Designing a Minibinder for a Sea Urchin Dual Specificity Phosphatase

A phenylalanine, side by side with another in a surface loop, marks this site on a dual specificity protein phosphatase from sea urchins (Euechinoidea). The binder is a 64-residue protein with three helices. All structures and binding changes here come from computation, and none has been measured.

Target sequence: MATEEELLCSFDELENVMKKGSIVIALPQRQIDEVYPNVYVGGESSAKDKQRLKTLGITHVLNCAHGRKFFHVDTDQKFYDELKIKFLGLGVSDFPQSNIKQHFDTAFKFMDEALQHENGKVLVHCVQGYSRSATIAIAYLMVSRNMTAQQAATTVREKREIGPNKGFLQQLCDLNEELHRKKEEGETKVAL

Starting binder: MSKKKKKIISEVARIVIKEFMKEYKELHGVDDDDDDVEEMIEKYGVGNVLSEIIRYSIYQLRKA

Folding the sequences together gives this model.
Amino acid sequence: MATEEELLCSFDELENVMKKGSIVIALPQRQIDEVYPNVYVGGESSAKDKQRLKTLGITHVLNCAHGRKFFHVDTDQKFYDELKIKFLGLGVSDFPQSNIKQHFDTAFKFMDEALQHENGKVLVHCVQGYSRSATIAIAYLMVSRNMTAQQAATTVREKREIGPNKGFLQQLCDLNEELHRKKEEGETKVAL
Amino acid sequence: MSKKKKKIISEVARIVIKEFMKEYKELHGVDDDDDDVEEMIEKYGVGNVLSEIIRYSIYQLRKA
Repeated sequence: MATEEELLCSFDELENVMKKGSIVIALPQRQIDEVYPNVYVGGESSAKDKQRLKTLGITHVLNCAHGRKFFHVDTDQKFYDELKIKFLGLGVSDFPQSNIKQHFDTAFKFMDEALQHENGKVLVHCVQGYSRSATIAIAYLMVSRNMTAQQAATTVREKREIGPNKGFLQQLCDLNEELHRKKEEGETKVAL
Repeated sequence: MSKKKKKIISEVARIVIKEFMKEYKELHGVDDDDDDVEEMIEKYGVGNVLSEIIRYSIYQLRKA
């Protein structure tokens, strides 16, 4: 059961989770990390490392930076066909003004499909595995595992140094508030 | 911070961004052009764009 304080979400509380007691938010030390059972968060280099993906048994790749734009990753289903990996691309820029929550429903359906298989393993990635992909992973745990934003962020941060931008942190707080409100109204799950 | 100091910092940041994006275009073959760089700066601010460049660069230097 989440505590009353964990049900509340503020930008400052999530930022403190990312800092993990430091005065700064650390950058990732590894290219890819398993942040929750069968859920991986990583950067562009890990997403393009076909041998590593094969060794890890990755079955699904969710590219949270999909596109031919600055700070995007130009991969597609064809890139992954030889590995029999299923692909989904979401075009999101890593700036506070970007609307990432519009992609939550599509992302969660893809991740649920991946994880319903006994051997399913999903890589959620962007360029750095730091902001866009971390946000999607946190939001997924909130919706699909009934975690508060603080619980989900803590779960991911325990496995990987992450730091979603300020706008994404606010969007996670908005989702937390929406999920809490719907539970009080008798709903058990929220689709965005 | 004084207006003069803010202007100098912004101009330096713009130079860094533009030079980096030229190199980025060469390496990655993006569809974005110089007008898209200016739009990015206007929409998101020099500070946010520069921060993304620095984080990207550190990430590239650390990958195994």

Every replacement is made in the binder and compared with the reference, the leading design at that point, which is initially the starting binder.

Trial 1. Ile58, in helix 3, rests against the target's Leu27. What does Ile58Phe do? Result: Computed binding stays about level, and the reference stands. The ring only grazes Leu27, so its extra bulk appears to go unused.

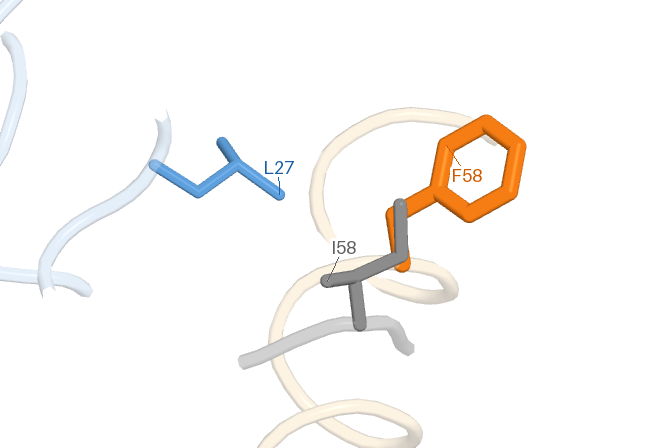
Ile58Phe beside the target's Leu27, with the old side chain gray, the new one orange and target residues blue. These views use one predicted model apiece and draw its polar contacts as dashes; the text counts only contacts that most of the models share.

Trial 2. Val49, in helix 3, touches the target's Phe95. How does Val49Leu fare? Result: Binding is predicted to be essentially unchanged, so valine stays. Leucine meets the same ring, suggesting that either aliphatic side chain serves.

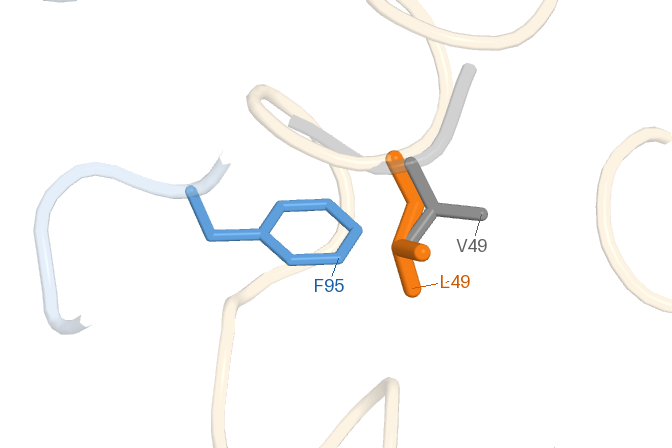
Val49Leu with the target's Phe95.

Trial 3. Lys25, in helix 1, lies against the target's Phe70, while Arg62, in helix 3, hydrogen-bonds to the target's Leu27 backbone. What follows from Lys25Gln + Arg62Lys? Result: Computed binding hardly moves, and neither is kept. Both new side chains merely brush the target, so the original contacts seem dispensable.

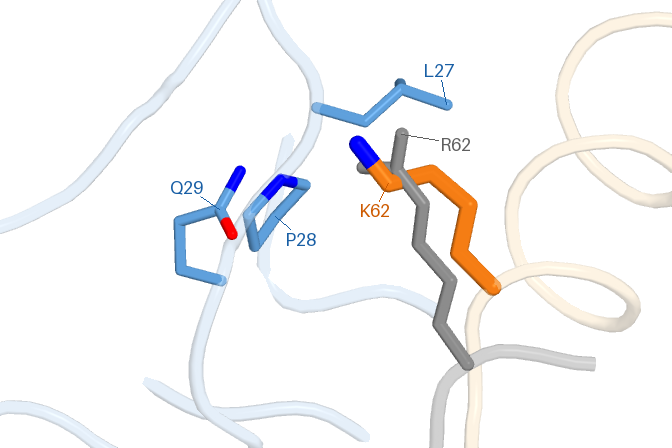
Arg62Lys near the target's Leu27, Pro28 and Gln29.

Trial 4. Glu52, in helix 3, touches the target's Phe71 and forms a salt bridge with its Arg132, close to its like-charged Asp94. What is the effect of Glu52Leu? Result: It is predicted to boost binding, and this design becomes the reference. Leucine fits against Phe71, Asp94 and Phe95. Removing charge repulsion and adding nonpolar surface between two rings probably outweigh the lost salt bridge.

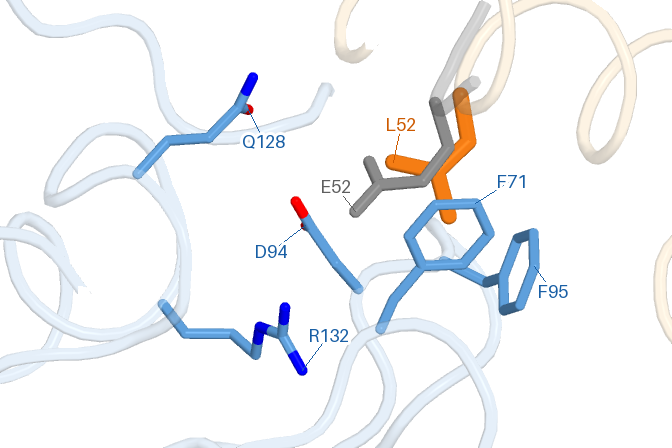
Glu52Leu among the target's Phe71, Asp94, Phe95 and Arg132.

Trial 5. His28, in helix 1, makes no lasting contact, whereas Asn48, in helix 3, lies against the target's Phe95 and Pro96. What about His28Asn + Asn48Tyr? Result: Computed binding goes down sharply, and both are discarded. Tyr48 adds a hydrogen bond to the target's Asp94 backbone, but the binder's Val49 loses Phe95 and its Leu52 loses Asp94. Tyrosine may crowd these neighbors, although neither replacement is tested alone.

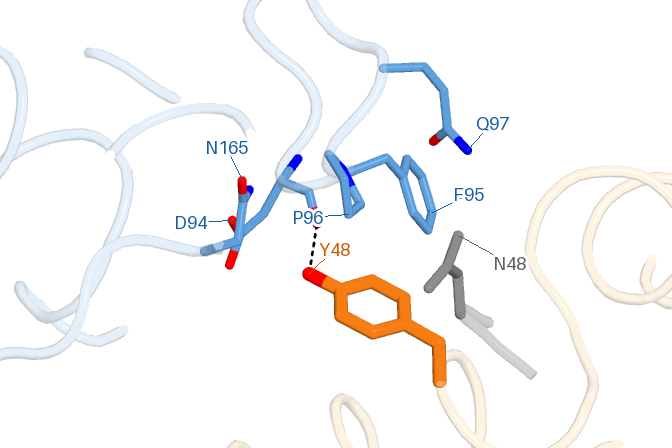
Asn48Tyr beside the target's Asp94, Phe95 and Pro96.

Trial 6. In helix 1, Phe20 touches the target's Phe71, and Tyr24 meets both Phe70 and Phe71 while hydrogen-bonding to the latter's backbone. How does Phe20Asp + Tyr24Leu compare? Result: The pair is predicted to impair binding and is dropped. Asp20 makes no stable contact, and Leu24 reaches only Phe70. Stripping two rings and a hydrogen bond from around Phe71 is the likely cost.

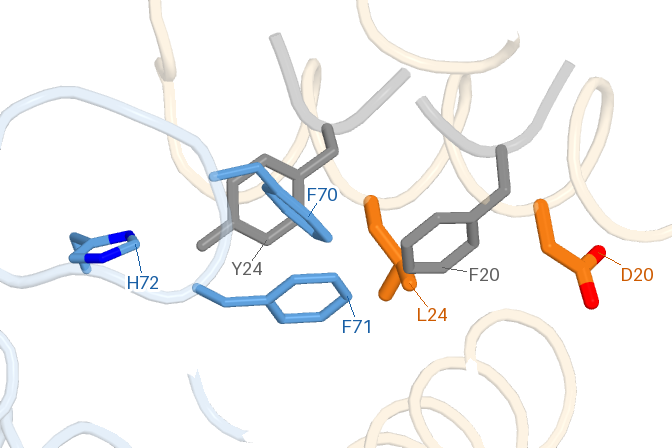
Phe20Asp + Tyr24Leu near the target's Phe70, Phe71 and His72.

Trial 7. Val30, in the loop after helix 1, nestles against the target's Arg68, Lys69 and Phe70. What does Val30Asp bring? Result: Computed binding goes down, so valine remains. Aspartate only skims Arg68, and the binder's Phe20 and Met21 lose Phe71. Despite the positive charges nearby, this spot seems to need nonpolar packing.

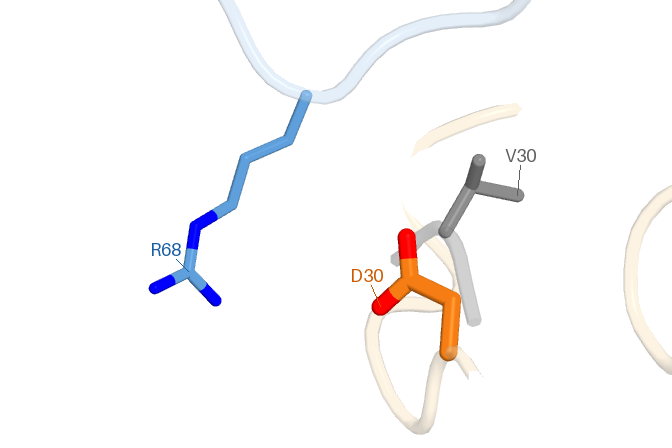
Val30Asp near the target's Arg68, with the old binder laid onto the new pose.

Trial 8. Ile9, in helix 1, has no regular contact with the target. What happens with Ile9Met? Result: No real change in binding is predicted, and the reference holds. Methionine also stays clear of the interface, which presumably explains the tie.

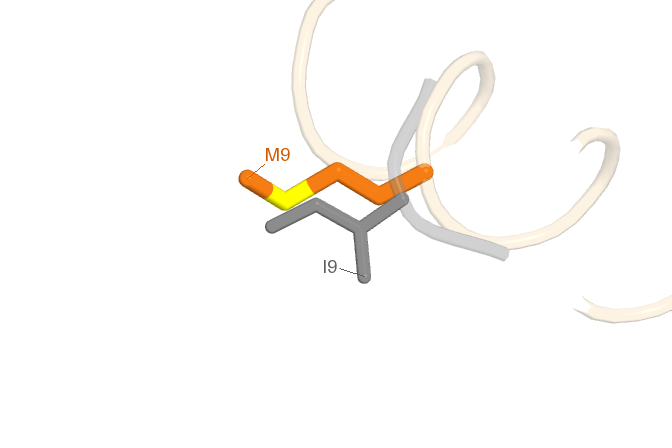
Ile9Met, with no target residue close enough to draw.

Trial 9. Asp31, in the loop after helix 1, holds the target's Arg68 through a salt bridge and a hydrogen bond between backbones. How does Asp31Tyr perform? Result: It is predicted to diminish binding and is not kept. Tyrosine finds no lasting partner, and the binder's Gly29 and Asp32 lose hydrogen bonds too. The charge pair probably helps anchor the whole loop.

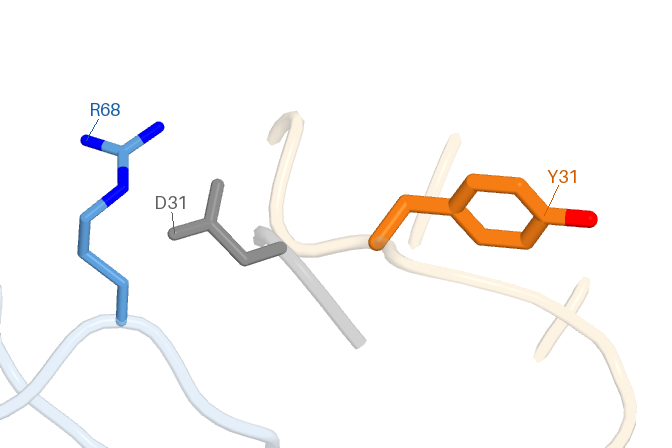
Asp31Tyr with the target's Arg68.

Trial 10. Arg55, in helix 3, forms a salt bridge with the target's Asp94, hydrogen-bonds to its Gln128 and touches its Leu27 and Tyr130. What comes of Arg55Tyr? Result: Computed binding goes down, and arginine stays. Tyrosine touches only the target's Ile25, apparently a poor trade for a charged, hydrogen-bonding network.

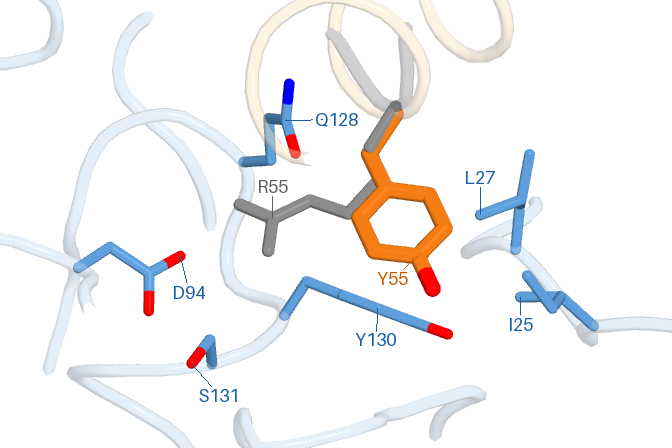
Arg55Tyr near the target's Ile25, Asp94, Gln128 and Tyr130.

Trial 11. Tyr24 spans the target's Phe70 and Phe71 and hydrogen-bonds to the Phe71 backbone. What does Tyr24Ile do? Result: It is predicted to impair binding severely and is rejected. Isoleucine retains only Phe70, and the binder's loop loses contacts with the target's Arg68. Like leucine in trial 6, it lacks the ring and hydroxyl that seem to secure Phe71.

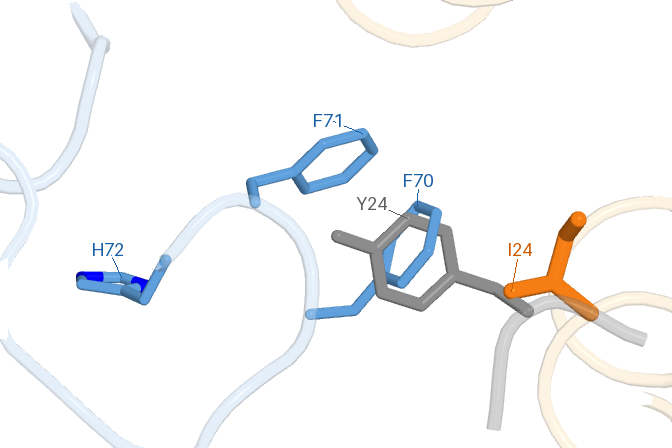
Tyr24Ile beside the target's Phe70, Phe71 and His72.

Trial 12. In the current reference, Lys25 just brushes the target's Phe70. What is expected of Lys25Tyr? Result: Computed binding goes down, so lysine remains. Tyrosine gains the target's Lys69 and Phe70, including a backbone hydrogen bond, but the binder's Phe20, Met21 and Tyr24 all lose packing against Phe71. Favoring one ring seems to sacrifice the other.

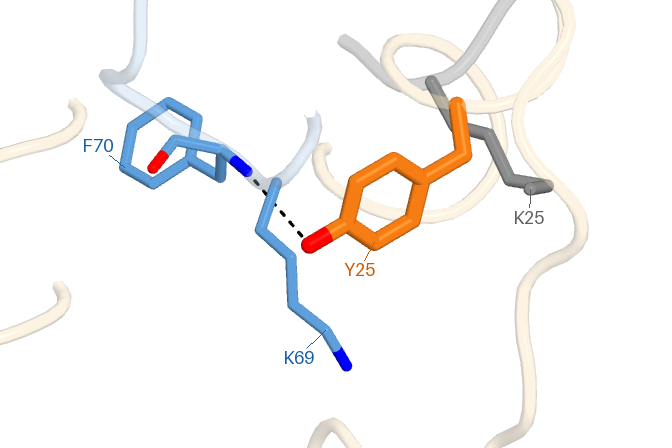
Lys25Tyr with the target's Lys69 and Phe70.

Trial 13. Tyr44, in helix 2, touches the target's Phe95 and Gln97, with a hydrogen bond from its own backbone to Gln97. Asn48 meets the target's Phe95 and Pro96. How does Tyr44Val + Asn48Phe fare? Result: Predicted binding is much the same, and neither is adopted. The binder settles differently, with Val44 on the target's Pro96 and Phe48 against its Asp94, Phe95, Pro96 and Asn165. These gains may be offset by the binder's Met21 leaving Phe70 and Phe71.

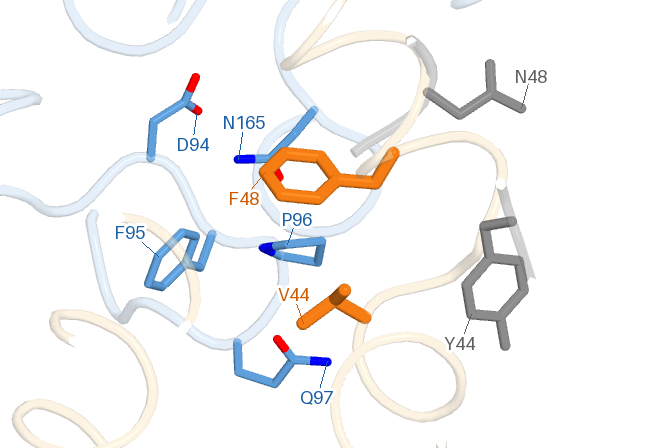
Tyr44Val + Asn48Phe near the target's Phe95, Pro96 and Asn165, with the old binder laid onto the new pose.

Trial 14. Asp31 pairs with the target's Arg68, and Arg55 with the target's Asp94. What follows from the charge-preserving Asp31Glu + Arg55Lys? Result: The pair is predicted to diminish binding and is set aside. Glu31 keeps its hold on Arg68, but Lys55 loses the salt bridge and scarcely reaches the target's Gln128. Lysine is the likelier culprit, since it lacks arginine's reach and broad hydrogen-bonding tip.

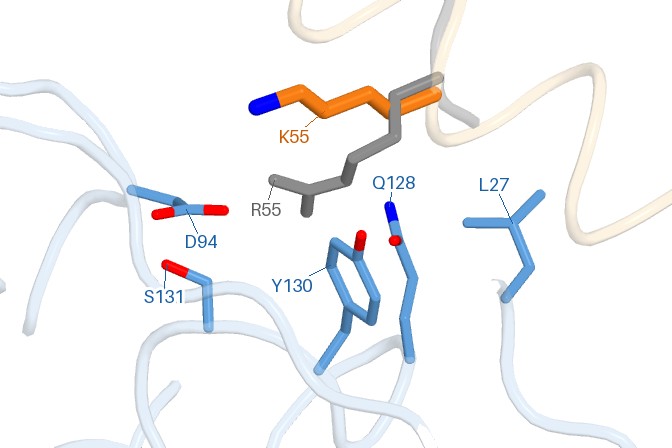
Arg55Lys near the target's Asp94, Gln128 and Tyr130.

Trial 15. Met21, in helix 1, lies across the target's Phe70 and Phe71. What is the effect of Met21Ile? Result: Computed binding goes down, and the reference is retained. Isoleucine reaches only Phe70, perhaps because branching next to the backbone gives it the wrong shape to span both rings.

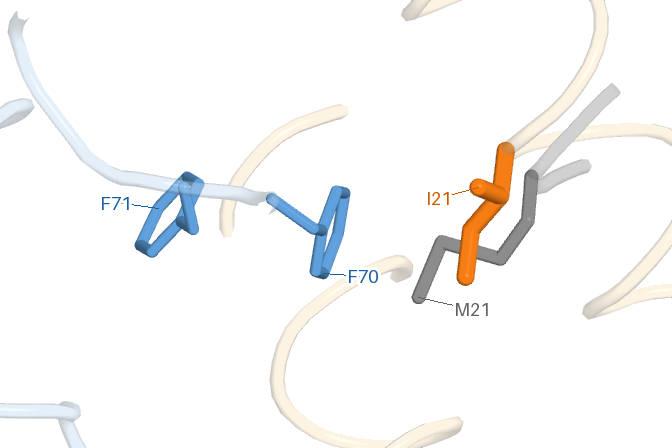
Met21Ile with the target's Phe70 and Phe71.

Trial 16. Met21 touches the target's Phe70 and Phe71, and Leu52 its Phe71, Asp94 and Phe95. What happens with Met21Lys + Leu52Lys? Result: Computed binding goes down steeply, and both are discarded. Lys21 loses Phe71. Lys52 gains a salt bridge to Asp94 but loses Phe95 and sits near the target's positive Arg132. Charge probably suits this aromatic patch poorly, though the blame cannot be divided.

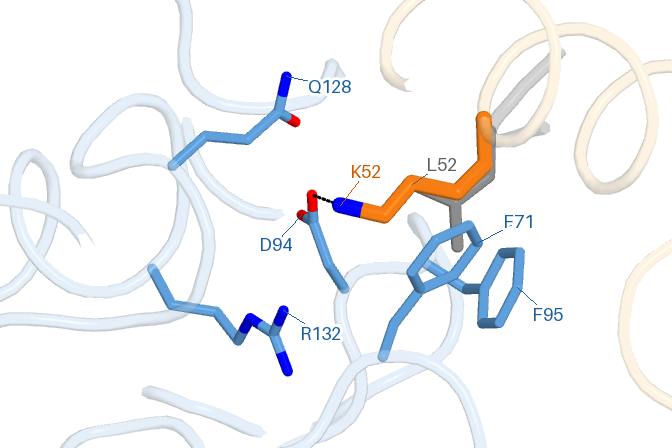
Leu52Lys among the target's Phe71, Asp94, Phe95 and Arg132.

Trial 17. Asn48 and Leu52 both touch the target's Phe95, with Asn48 also on its Pro96 and Leu52 on its Phe71 and Asp94. How does Asn48Tyr + Leu52Gln compare? Result: It is predicted to impair binding and is not carried forward. Both new residues hydrogen-bond to the Asp94 backbone, yet Gln52 and the binder's Val49 lose Phe95. The polar gains apparently fail to repay the lost packing.

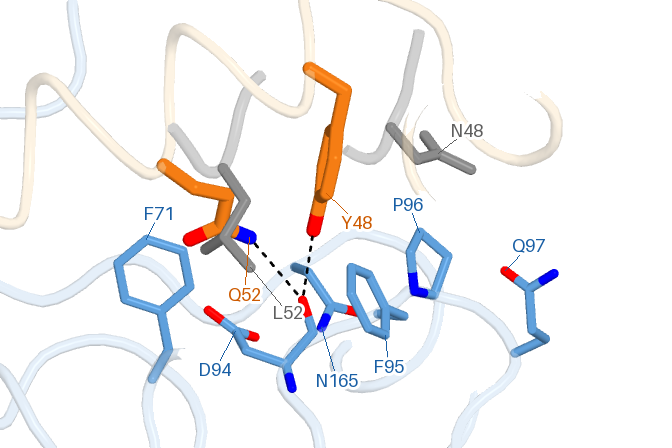
Asn48Tyr + Leu52Gln near the target's Phe71, Asp94, Phe95 and Pro96.

Trial 18. Met21 spans the target's Phe70 and Phe71, while Gln60, in helix 3, makes no lasting contact. What does Met21Leu + Gln60Glu do? Result: The pair is predicted to improve binding and becomes the reference. Leucine keeps both rings, unlike isoleucine or lysine, and Glu60 stays off the target. The contacts do not explain the gain, and neither replacement can be credited alone.

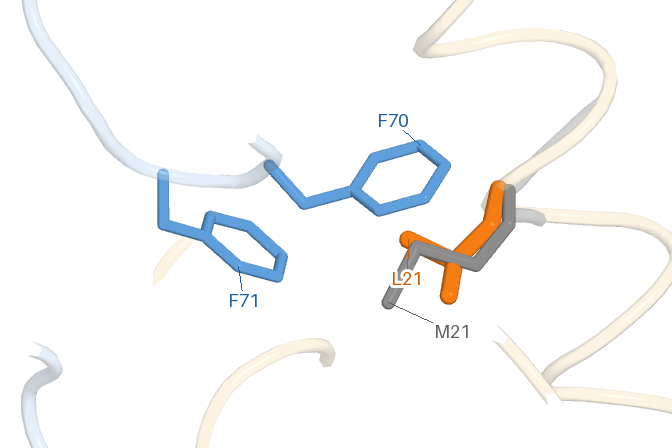
Met21Leu with the target's Phe70 and Phe71.

The best design overall carries Met21Leu + Glu52Leu + Gln60Glu. Its interface is modelled with confidence, and its computed binding is far above that of the starting binder.

Final binder: MSKKKKKIISEVARIVIKEFLKEYKELHGVDDDDDDVEEMIEKYGVGNVLSLIIRYSIYELRKA

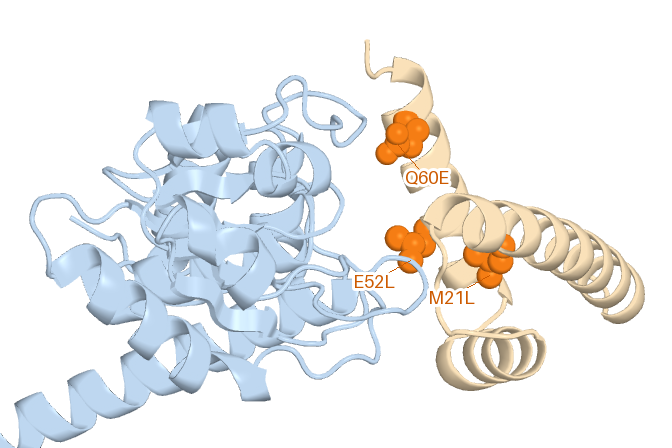
The final complex, with the target pale blue, the binder pale orange and side chains that differ from the start as orange spheres.

The predictions favor a binder that covers the target's Phe70, Phe71 and Phe95 with well-fitted nonpolar side chains. On the binder, that means leucine or methionine at 21, valine at 30, leucine at 52, and tyrosine at 24, which adds a hydrogen bond to the target's Phe71 backbone. Around this core, they favor an acidic residue at binder position 31 for the target's Arg68, and arginine at 55 for the target's Asp94 and Gln128. Binder positions 9, 49 and 58 tolerate the nonpolar alternatives tried.

The predictions disfavor charge at binder positions 30 and 52, isoleucine at 21 or 24, and tyrosine at 25, 31 or 55. Tyrosine at 48 is also suspect, though it appears only in combinations. A new hydrogen bond or salt bridge is not expected to help when it costs packing against the target's phenylalanines.